# Reading a Methionine-Centered Binding Site on SdhE, One Substitution at a Time

A methionine sits at the heart of this site. Its side chain is long, flexible and greasy, and it lies on a helix among positively charged neighbors. A binder here has to satisfy two demands at once: cover the grease and answer the charge.

The target is the FAD assembly factor SdhE from Rhodobacterales, a small protein that helps attach the FAD cofactor to succinate dehydrogenase. The binder is an 86-residue minibinder. Structures and binding changes alike are computed, coming from a model that judges predicted interfaces; nothing here has been measured.

Target sequence: MSGIPYDQLKETPGAHAGETPEHRVKRLAMRSMRRGIKEMDIILTRYADDHLEDMSADELDLYEALLGENDQDLYQWVSGQQDAPEALSELISRIANHMQSR

Starting binder: GEEIYEAFRNPDDLFPVVLIGDEIFKREGIDAYRSYLLEYVRFKRERGESSVEDLESFIKYVKLFVEDERDKERIKRVIRESIRLA

Here is the predicted structure of the unmutated complex.
């Protein structure tokens, strides 16, 4: 088995420093696919599969903020059981509409 | 350099682990990728931690990094082999 030359694998400093847009999309897709409750796993995986690659940088910033929220809160907002925070309200509505029309 | 092991140590962010694995596959091929995954398994085992749930997640992530269907299946097979050894 060949060894991996660790020094040759160094390219990017820090977790997200110097991140390319393509890496950002992949990272956020991974976060969408691994949630703490099954309902949010399904909802966010389906939304990300259809929309994430088409998001602008500003849209990705908002989506990333959404991914940082508690999964139980996210589900209450998407299902309409609680009002979403003002900053996330439009995005939550789009996710909810996507969930219902698919 | 211990950047790879720092990536292995962070359970809250698997992206560096998956990204490094993808770069190894594309640069060095499937045998090097297999060795990389076994090093991840060994690293977790030596710390008393399980790698199984992470490796199962890696199967889901293959579609994000690999477009060629034959390569997807080769990589998934290697991940499944690593799960059996975990």
């Amino acid at each position: 088995m060949s060894g991996i030359p660790y020094d040759q694998l160094k390219e990017t400093p820090g977790a997200h420093a110097g991140e390319t847009p393509e890496h950002r999309v992949k990272r956020l897709a991974m976060r969408s696919m691994r949630r703490g409750i099954k309902e949010m796993d399904i909802i966010l995986t389906r939304y990300a599969d259809d929309h994430l690659e088409d998001m602008s940088a500003d849209e990705l910033d908002l989506y990333e903020a959404l991914l940082g929220e508690n999964d139980q809160d996210l589900y209450q907002w998407v299902s309409g059981q609680q009002d979403a925070p003002e900053a996330l309200s439009e995005l939550i509505s789009r996710i909810a509409n996507h969930m219902q029309s698919r | 350099g211990e950047e790879i092991y720092e990536a292995f140590r962070n359970p809250d962010d698997l992206f560096p682990v998956v990204l490094i694995g993808d770069e190894i596959f594309k640069r060095e091929g499937i045998d090097a990728y297999r060795s990389y995954l076994l090093e991840y398994v060994r690293f977790k085992r030596e710390r008393g931690e399980s790698s199984v749930e992470d490796l199962e997640s890696f199967i889901k992530y293959v579609k994000l990094f690999v477009e060629d269907e034959r390569d997807k299946e080769r990589i998934k097979r290697v991940i499944r082999e690593s799960i059996r050894l975990a």

The central methionine is the target's Met30. Around it on the same helix lie His23, Lys26, Arg27, Ala29 and Met33, with Arg34 in the loop just beyond. A second helical stretch adds Asp41, Thr45 and Asp49.

The starting binder meets this surface with two helices. From helix 2, Phe15 covers His23, Lys26, Arg27 and Met30, while Val18 rests on Met30 and Leu19 on His23. From helix 4, Tyr61, Leu64 and Phe65 add to the greasy contact. Polar contacts frame it: the binder's Asp54 pairs with Arg34, Lys60 hydrogen-bonds to the backbone of Met33, and Lys63 pairs with Asp49.

Each mutant below is compared with the working design, which changes only when a mutant is predicted to bind better.

## 1. Lys60Phe

Lys60 sits on helix 4 of the binder, where its side chain hydrogen-bonds to the backbone of the target's Met33. The substitution puts a large aromatic ring in its place.

The mutant is predicted to impair binding by a large margin, and the working design stays as it was. The model finds no trustworthy placement for Phe60, so there are no new contacts to read. A likely reason is that phenylalanine's side chain is purely hydrophobic and cannot replace lysine's hydrogen bond.

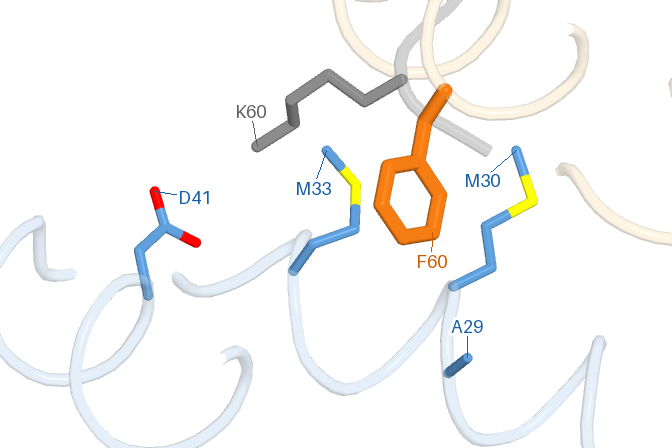
Close-up of Lys60Phe, with the old side chain in gray, the new one in orange and the target's residues, including Met30, Met33 and Asp41, in blue. Here and below, any dashes link polar atoms that lie close in one sampled model; the discussion ignores those that don't recur across predictions.

## 2. Phe65Tyr

Phe65, also on helix 4, lies against the target's Lys26 and Met30. Tyrosine keeps the ring and adds one hydroxyl group.

Small as the change looks, predicted affinity is far lower, and Phe65 is kept. Tyr65 still lies on Lys26 but now meets Ala29 rather than Met30, and Leu64 loses Met30 too. Ser57 gains a hydrogen bond to Arg34, which evidently does not compensate. The added polarity probably suits this greasy spot poorly.

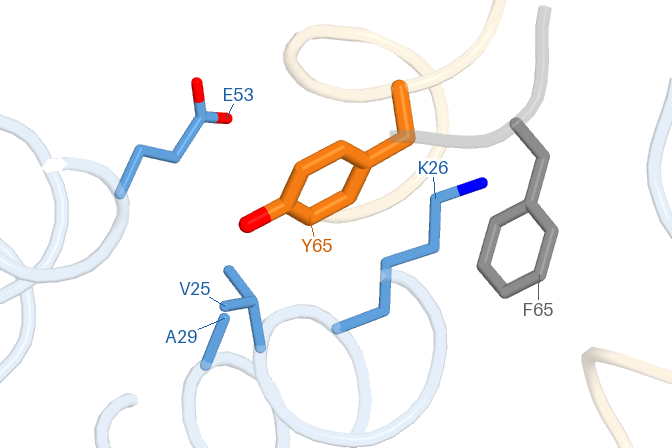
Close-up of Phe65Tyr near the target's Val25, Lys26, Ala29 and Glu53, with the old binder laid onto the new pose.

## 3. Lys63Arg

Lys63 reaches from helix 4 to the target's Asp49 and forms a salt bridge. Arginine carries the same positive charge on a longer, broader side chain.

This mutant is predicted to improve binding, so Arg63 joins the working design. The salt bridge with Asp49 remains, as expected when the charge is preserved. The contacts do not show why arginine should do better than lysine.

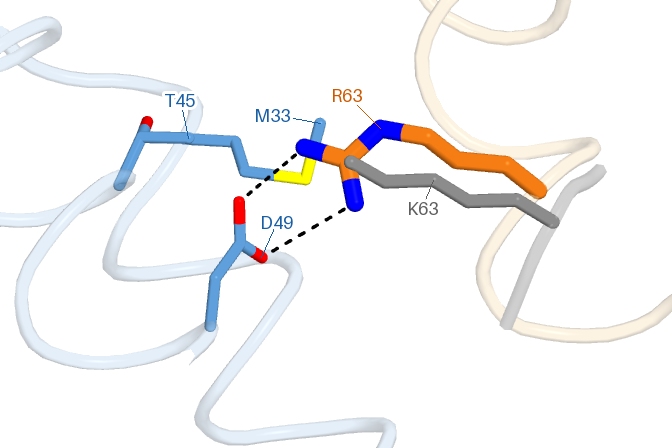
Close-up of Lys63Arg beside the target's Met33, Thr45 and Asp49.

## 4. Phe65Asp

Position 65 changes again, this time from an aromatic ring to a short, negatively charged side chain. In the working design, Phe65 still covers Lys26 and Met30.

Predicted affinity drops sharply, and the substitution is not carried forward. No reliable pose emerges for Asp65. Although Lys26 offers a positive charge nearby, aspartate has no greasy surface to set against Met30, and that loss is the likelier problem.

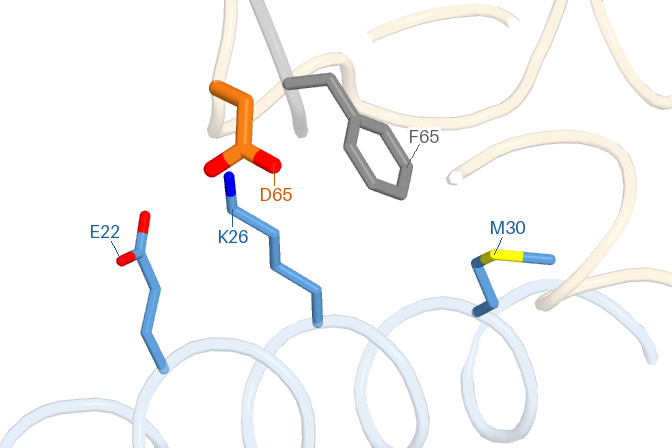
Close-up of Phe65Asp near the target's Glu22, Lys26 and Met30, with the mutant laid onto the earlier pose.

## 5. Arg63Leu

Arg63 holds the salt bridge with the target's Asp49. Leucine would put an uncharged, hydrophobic side chain there.

The model expects much weaker binding, and Arg63 remains. Leu63 makes no lasting contact with the target, and the whole binder shifts. Glu53 now pairs with Arg34 and Tyr61 moves onto Arg34, but Lys60 loses its hydrogen bond to the backbone of Met33 and Phe65 leaves Met30. One relief, the separation of the binder's Lys26 from the target's Lys26, is not enough. Leucine has no charge to offer Asp49, which probably loosens this end of the interface.

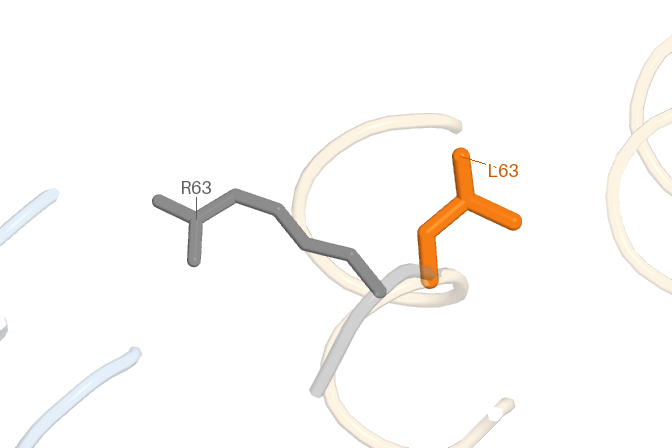
Close-up of Arg63Leu, with the old binder laid onto the new pose and no target residue close enough to be drawn.

## 6. Arg63Met

Methionine is also uncharged, but longer and more flexible than leucine. It replaces the same Arg63 and its salt bridge with Asp49.

Again binding is predicted to suffer badly, and the working design is unchanged. Met63 finds no steady partner on the target, and the pose moves. The backbone of Asp12 gains a hydrogen bond to Arg34, Leu14 reaches Met30 and Tyr61 turns to Arg34, while Lys60 and Phe65 lose the same contacts as in the leucine mutant. The shared feature is the missing positive charge, so that is the likely cause.

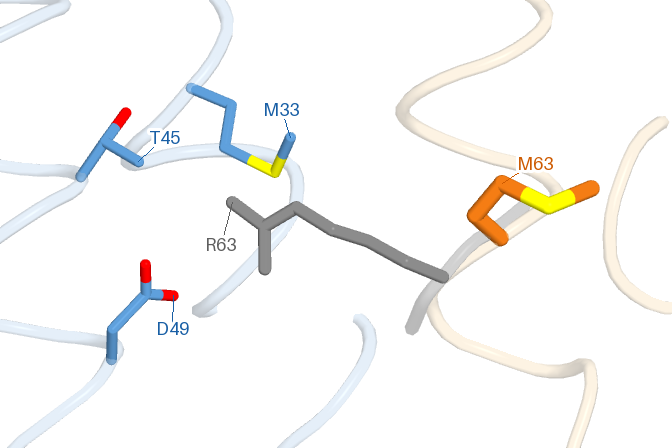
Close-up of Arg63Met beside the target's Met33, Thr45 and Asp49.

## 7. Leu64Glu

Leu64 faces the greasy center of the site, touching Ala29, Met30 and Met33. Glutamate brings a negative charge into that company.

The mutant is predicted to impair binding severely and is set aside. Its placement is too uncertain to list contacts. A charged side chain facing an alanine and two methionines gives up hydrophobic contact without an obvious partner in return.

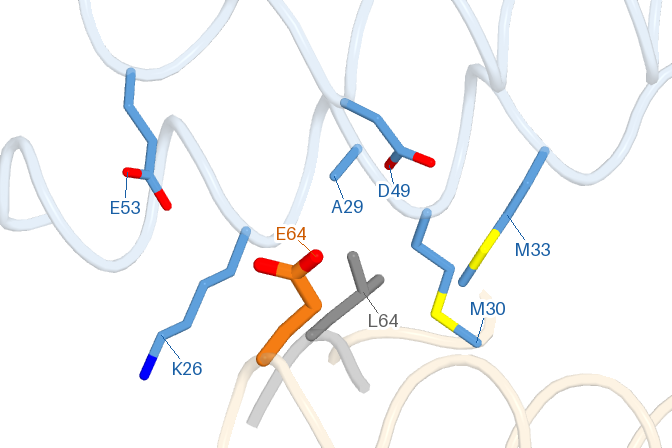
Close-up of Leu64Glu among the target's Lys26, Ala29, Met30, Met33, Asp49 and Glu53.

## 8. Asp13Leu

Asp13 lies in the loop before helix 2 and hydrogen-bonds to the target's His16, away from the methionine center. Leucine is similar in size but neither charged nor polar.

Predicted affinity is far lower, and Asp13 stays. The model does not settle on a dependable position for Leu13. The simplest inference is that leucine cannot make the hydrogen bond that aspartate makes with His16.

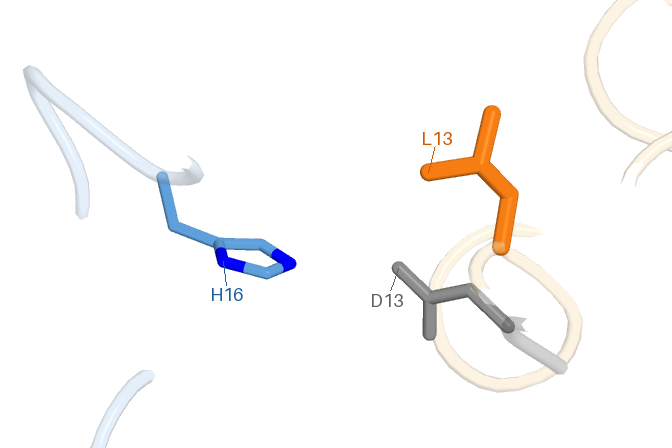
Close-up of Asp13Leu beside the target's His16, with the mutant laid onto the earlier pose.

## 9. Leu14Phe

Leu14, at the start of helix 2, rests against the target's Arg34. Phenylalanine is larger and aromatic.

The result is a large predicted loss, so Leu14 is retained. Phe14 actually touches more, reaching Met30 as well as Arg34. Elsewhere, the binder's Asp22 pairs with the target's Lys26, Ser57 hydrogen-bonds to Arg34, and Tyr61 meets Lys26. In exchange, Phe15 loses Met30, Tyr61 loses Met33 and Leu64 loses Ala29. The bulkier ring may be disturbing its neighbors' hold on the greasy center.

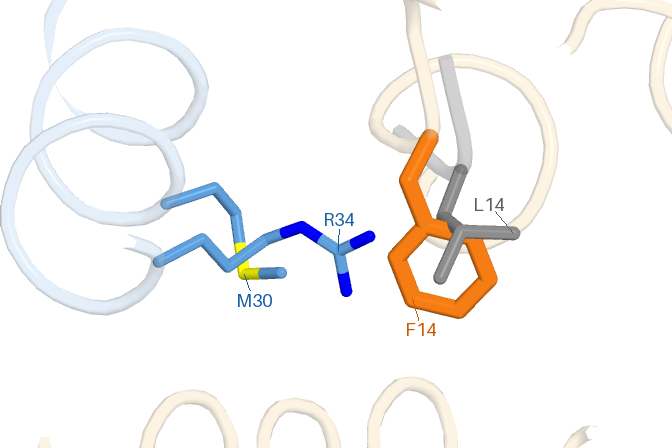
Close-up of Leu14Phe beside the target's Met30 and Arg34.

## 10. Glu53Asp/Ser57His

Two helix 4 residues change together. Neither Glu53 nor Ser57 has a steady contact with the target in the working design. Glu53Asp keeps the negative charge on a shorter side chain, and Ser57His swaps a small polar group for an aromatic ring.

The pair is predicted to improve binding, and both substitutions are carried forward. His57 now lies against Arg34, and the backbone of Pro11 hydrogen-bonds to the same arginine. Asp53 still touches nothing steadily, and the two Lys26 residues, one on each protein, are no longer crowded together. The larger ring of His57 plausibly offers Arg34 more surface than serine could, but the separate effects of the two substitutions remain unknown.

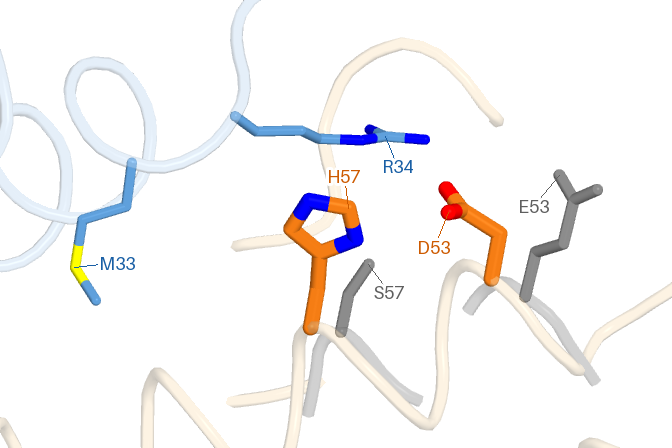
Close-up of Ser57His and Glu53Asp beside the target's Met33 and Arg34.

## 11. Leu64Ile/Phe65Leu

This mutant changes two neighbors at the greasy center. Leu64 touches Ala29, Met30 and Met33; Phe65 touches Lys26 and Met30. Both replacements are hydrophobic, but Leu64Ile alters the branching and Phe65Leu removes the aromatic ring.

Binding is predicted to be much weaker, and neither substitution is kept. Ile64 holds all its old contacts and adds Lys26, whereas Leu65 keeps Lys26 but loses Met30. The smaller side chain at 65 may cover Met30 less well, though the paired change cannot assign the blame.

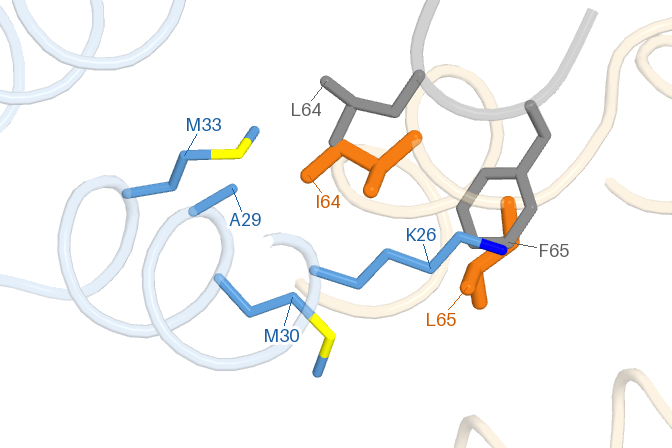
Close-up of Leu64Ile and Phe65Leu near the target's Lys26, Ala29, Met30 and Met33.

## 12. Asp12Gln/Arg63Leu

Asp12, in the loop before helix 2, makes only slight contact with the target's Arg34. Glutamine removes its charge. Alongside it, Arg63Leu returns, again replacing the partner of Asp49.

The double mutant is predicted to impair binding heavily, and the working design holds. Neither new side chain has a pose worth interpreting. Arg63Leu alone already brought a large predicted loss in an earlier working design, so the missing charge at 63 is a reasonable suspect. What Asp12Gln contributes is unclear.

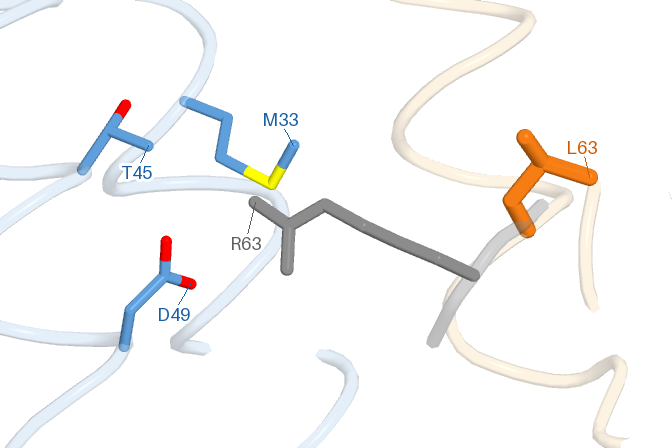
Close-up of Arg63Leu near the target's Met33, Thr45 and Asp49, with the mutant laid onto the earlier pose.

## 13. Leu14Gln/Phe65Tyr

Leu14 rests on Arg34, and Phe65 covers Lys26 and Met30. Leu14Gln exchanges a greasy side chain for a polar one, while Phe65Tyr again adds a hydroxyl to the ring.

Predicted affinity is lower, clearly though not drastically, and both original residues stay. Gln14 only grazes Met30 and Arg34, and Tyr65 keeps Lys26 but not Met30. Asp53 gains a salt bridge with Arg34, while the Pro11 backbone loses its hydrogen bond there and Lys60 leaves Met33. Both substitutions add polarity beside a greasy surface, which may explain the loss, but their shares cannot be separated.

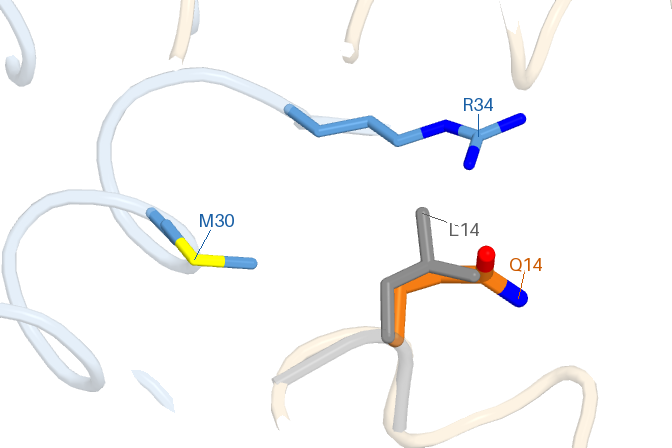
Close-up of Leu14Gln beside the target's Met30 and Arg34.

## 14. Leu64Ala

Leu64 still covers Ala29, Met30 and Met33. Alanine stays hydrophobic but cuts the side chain down to a single carbon.

The model predicts a large loss of affinity, so Leu64 is kept. Ala64 has only faint contact with Lys26, Ala29 and Met33, and none with Met30. Being hydrophobic is apparently not enough; the side chain also needs the size to fill the space.

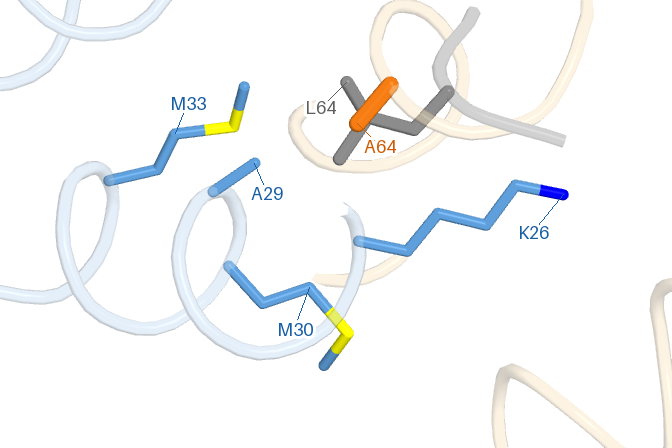
Close-up of Leu64Ala near the target's Lys26, Ala29, Met30 and Met33.

## 15. Tyr61Phe/Phe65Lys

Tyr61 lies on Met30 and Met33, and Phe65 on Lys26 and Met30. Tyr61Phe removes a hydroxyl but keeps the ring. Phe65Lys replaces a ring with a positively charged chain.

Together they are predicted to impair binding strongly, and neither is adopted. The model offers no credible arrangement for either residue. Lysine at 65 would bring a positive charge toward the target's own Lys26, a likely source of repulsion, but the effect of Tyr61Phe by itself is unknown.

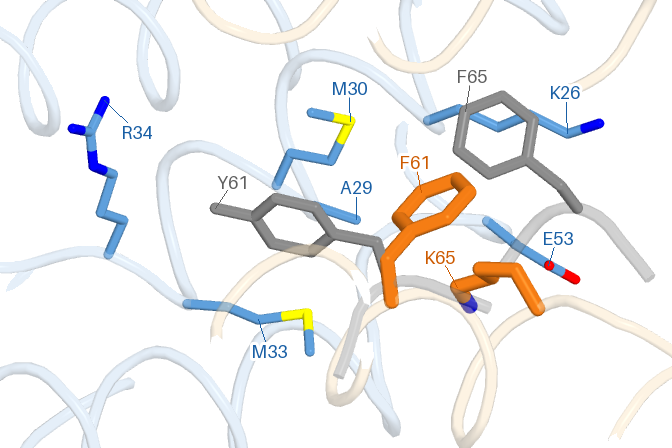
Close-up of Tyr61Phe and Phe65Lys near the target's Lys26, Ala29, Met30, Met33, Arg34 and Glu53, with the mutant laid onto the earlier pose.

## 16. Pro11Arg/Phe65Tyr

Pro11 uses its backbone, not its side chain, to hydrogen-bond to the target's Arg34. Pro11Arg adds a long positive side chain there, and Phe65Tyr alters the ring over Lys26 and Met30.

Predicted affinity falls a long way, and the working design does not change. The backbone hydrogen bond from position 11 survives, but Tyr65 retains only a light touch on Lys26 and none on Met30. The weakened greasy contact at 65 fits the result, though Arg11 may also contribute.

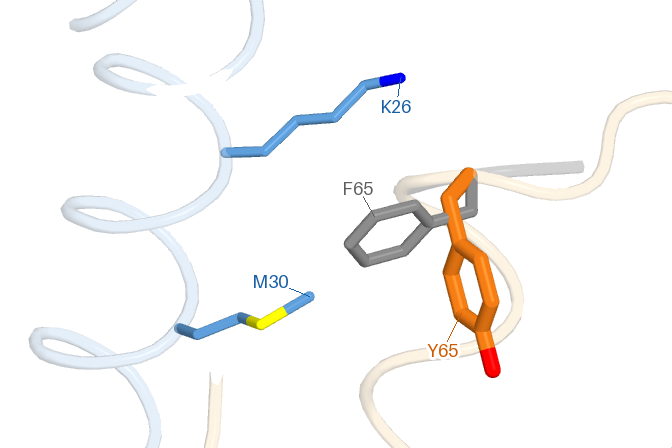
Close-up of Phe65Tyr beside the target's Lys26 and Met30.

## 17. Phe15Thr/Tyr61Leu

Phe15 has the broadest reach in the interface, covering His23, Lys26, Arg27 and Met30 from helix 2. Tyr61 meets Met30 and Met33 from helix 4. Phe15Thr introduces a small, partly polar side chain, and Tyr61Leu trades a ring for a branched greasy chain.

The pair is predicted to bind far more weakly and is dropped. Neither residue can be placed with confidence. Both substitutions remove an aromatic ring that meets Met30, which probably thins its cover, but the individual costs are not resolved.

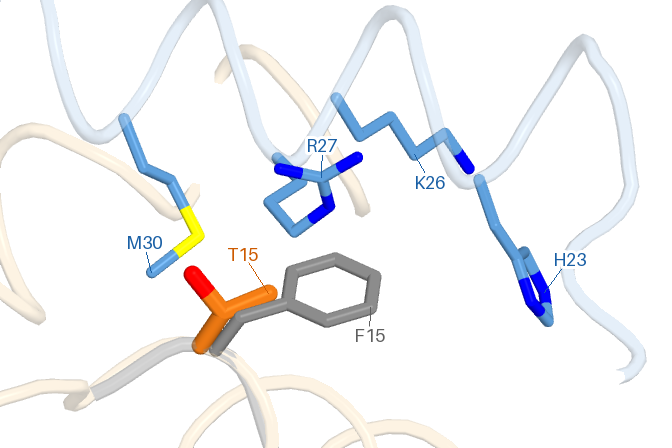
Close-up of Phe15Thr near the target's His23, Lys26, Arg27 and Met30, with the mutant laid onto the earlier pose.

## 18. Asp13Glu

In the current working design, Asp13 only lightly touches the target's His16. Glutamate keeps the negative charge and lengthens the side chain by one carbon.

This substitution is predicted to improve binding, and Glu13 enters the working design. The pose shifts: Glu13 comes lightly near Arg27 instead of His16, Asp53 forms a salt bridge with Arg34, and the Pro11 backbone gives up its hydrogen bond to that arginine. A retained negative charge near a positive target residue is a plausible benefit, though the contact is slight.

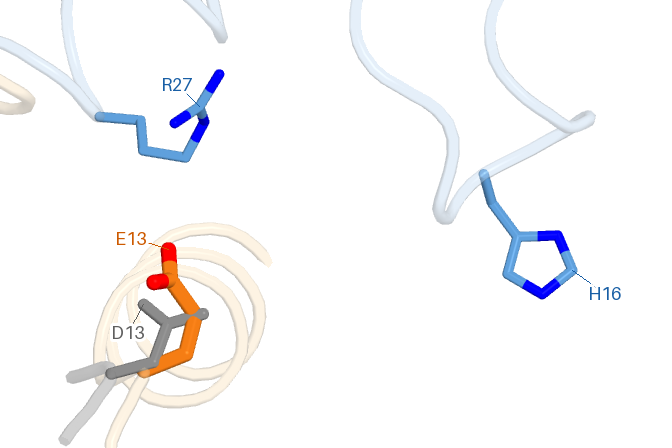
Close-up of Asp13Glu beside the target's His16 and Arg27.

## 19. Leu14Gly/Asp54Met

Leu14 now makes light contact with Met30 and Arg34, and Asp54 pairs with Arg34 through a salt bridge. Leu14Gly removes the side chain entirely; Asp54Met replaces a negative charge with a greasy chain.

Binding is predicted to be greatly impaired, and both residues revert. No dependable pose is available for either replacement. Losing Asp54's charge opposite Arg34 is a likely contributor, while glycine's part cannot be isolated.

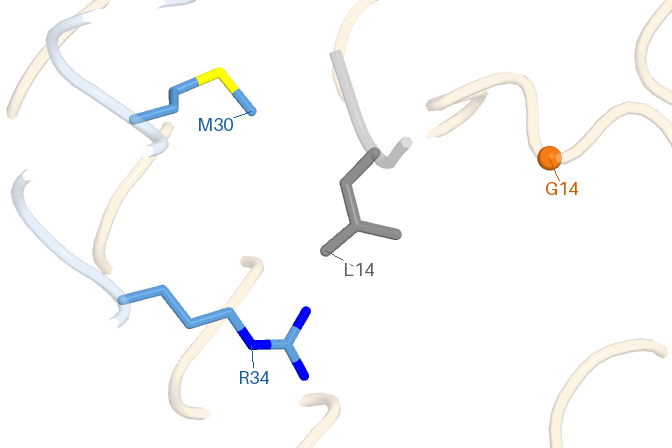
Close-up of Leu14Gly beside the target's Met30 and Arg34, with the mutant laid onto the earlier pose.

## The design that comes out ahead

The best design is the Asp13Glu mutant, which also carries Glu53Asp, Ser57His and Lys63Arg. Its predicted affinity is far higher than that of the starting binder, and the model is confident in its interface. Whether it binds in reality is unknown.

Final design: GEEIYEAFRNPDELFPVVLIGDEIFKREGIDAYRSYLLEYVRFKRERGESSVDDLEHFIKYVRLFVEDERDKERIKRVIRESIRLA

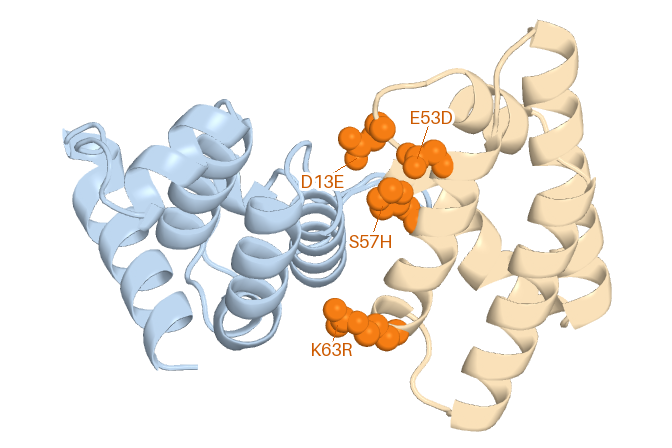
The whole final complex, with the target in pale blue, the binder in pale orange and the side chains that differ from the start as orange spheres.

## What this target wants from a binder

The predictions favor a greasy center with charges placed around it. Over Met30, Met33 and the neighboring Lys26, the binder's Phe15, Tyr61, Leu64 and Phe65 do most of the covering. Position 65 favors phenylalanine: tyrosine and aspartate each lose on their own, and leucine and lysine lose in pairs. Position 64 favors a full-sized hydrophobic side chain, since alanine and glutamate both fail there; isoleucine was tried only alongside a change at 65. Keeping the rings at 15 and 61 is prudent, but those positions were tested only in pairs.

Around that center, charge matters. Position 63 favors a positive side chain facing Asp49, arginine above lysine, and uncharged leucine or methionine is best avoided. Lys60 also looks worth keeping: phenylalanine, the only alternative tried, does badly, and in the final model the lysine pairs with Asp41. Position 13 favors an acid, glutamate above aspartate, over leucine.

Arg34 seems to welcome negative charge and a flat ring. In the final model it meets Asp53, Asp54 and His57, although the changes at 53 and 57 arrived together and Asp54 was only ever replaced in a pair. Leu14 is best left alone: phenylalanine impairs predicted binding there, and glutamine and glycine appear only in losing pairs.

The broader lesson is that more contacts do not guarantee better predicted binding. Several losing mutants gain a new contact with Arg34 while loosening their hold on Met30. For this site, the predictions favor protecting the greasy center first, then tuning the charges at its edge.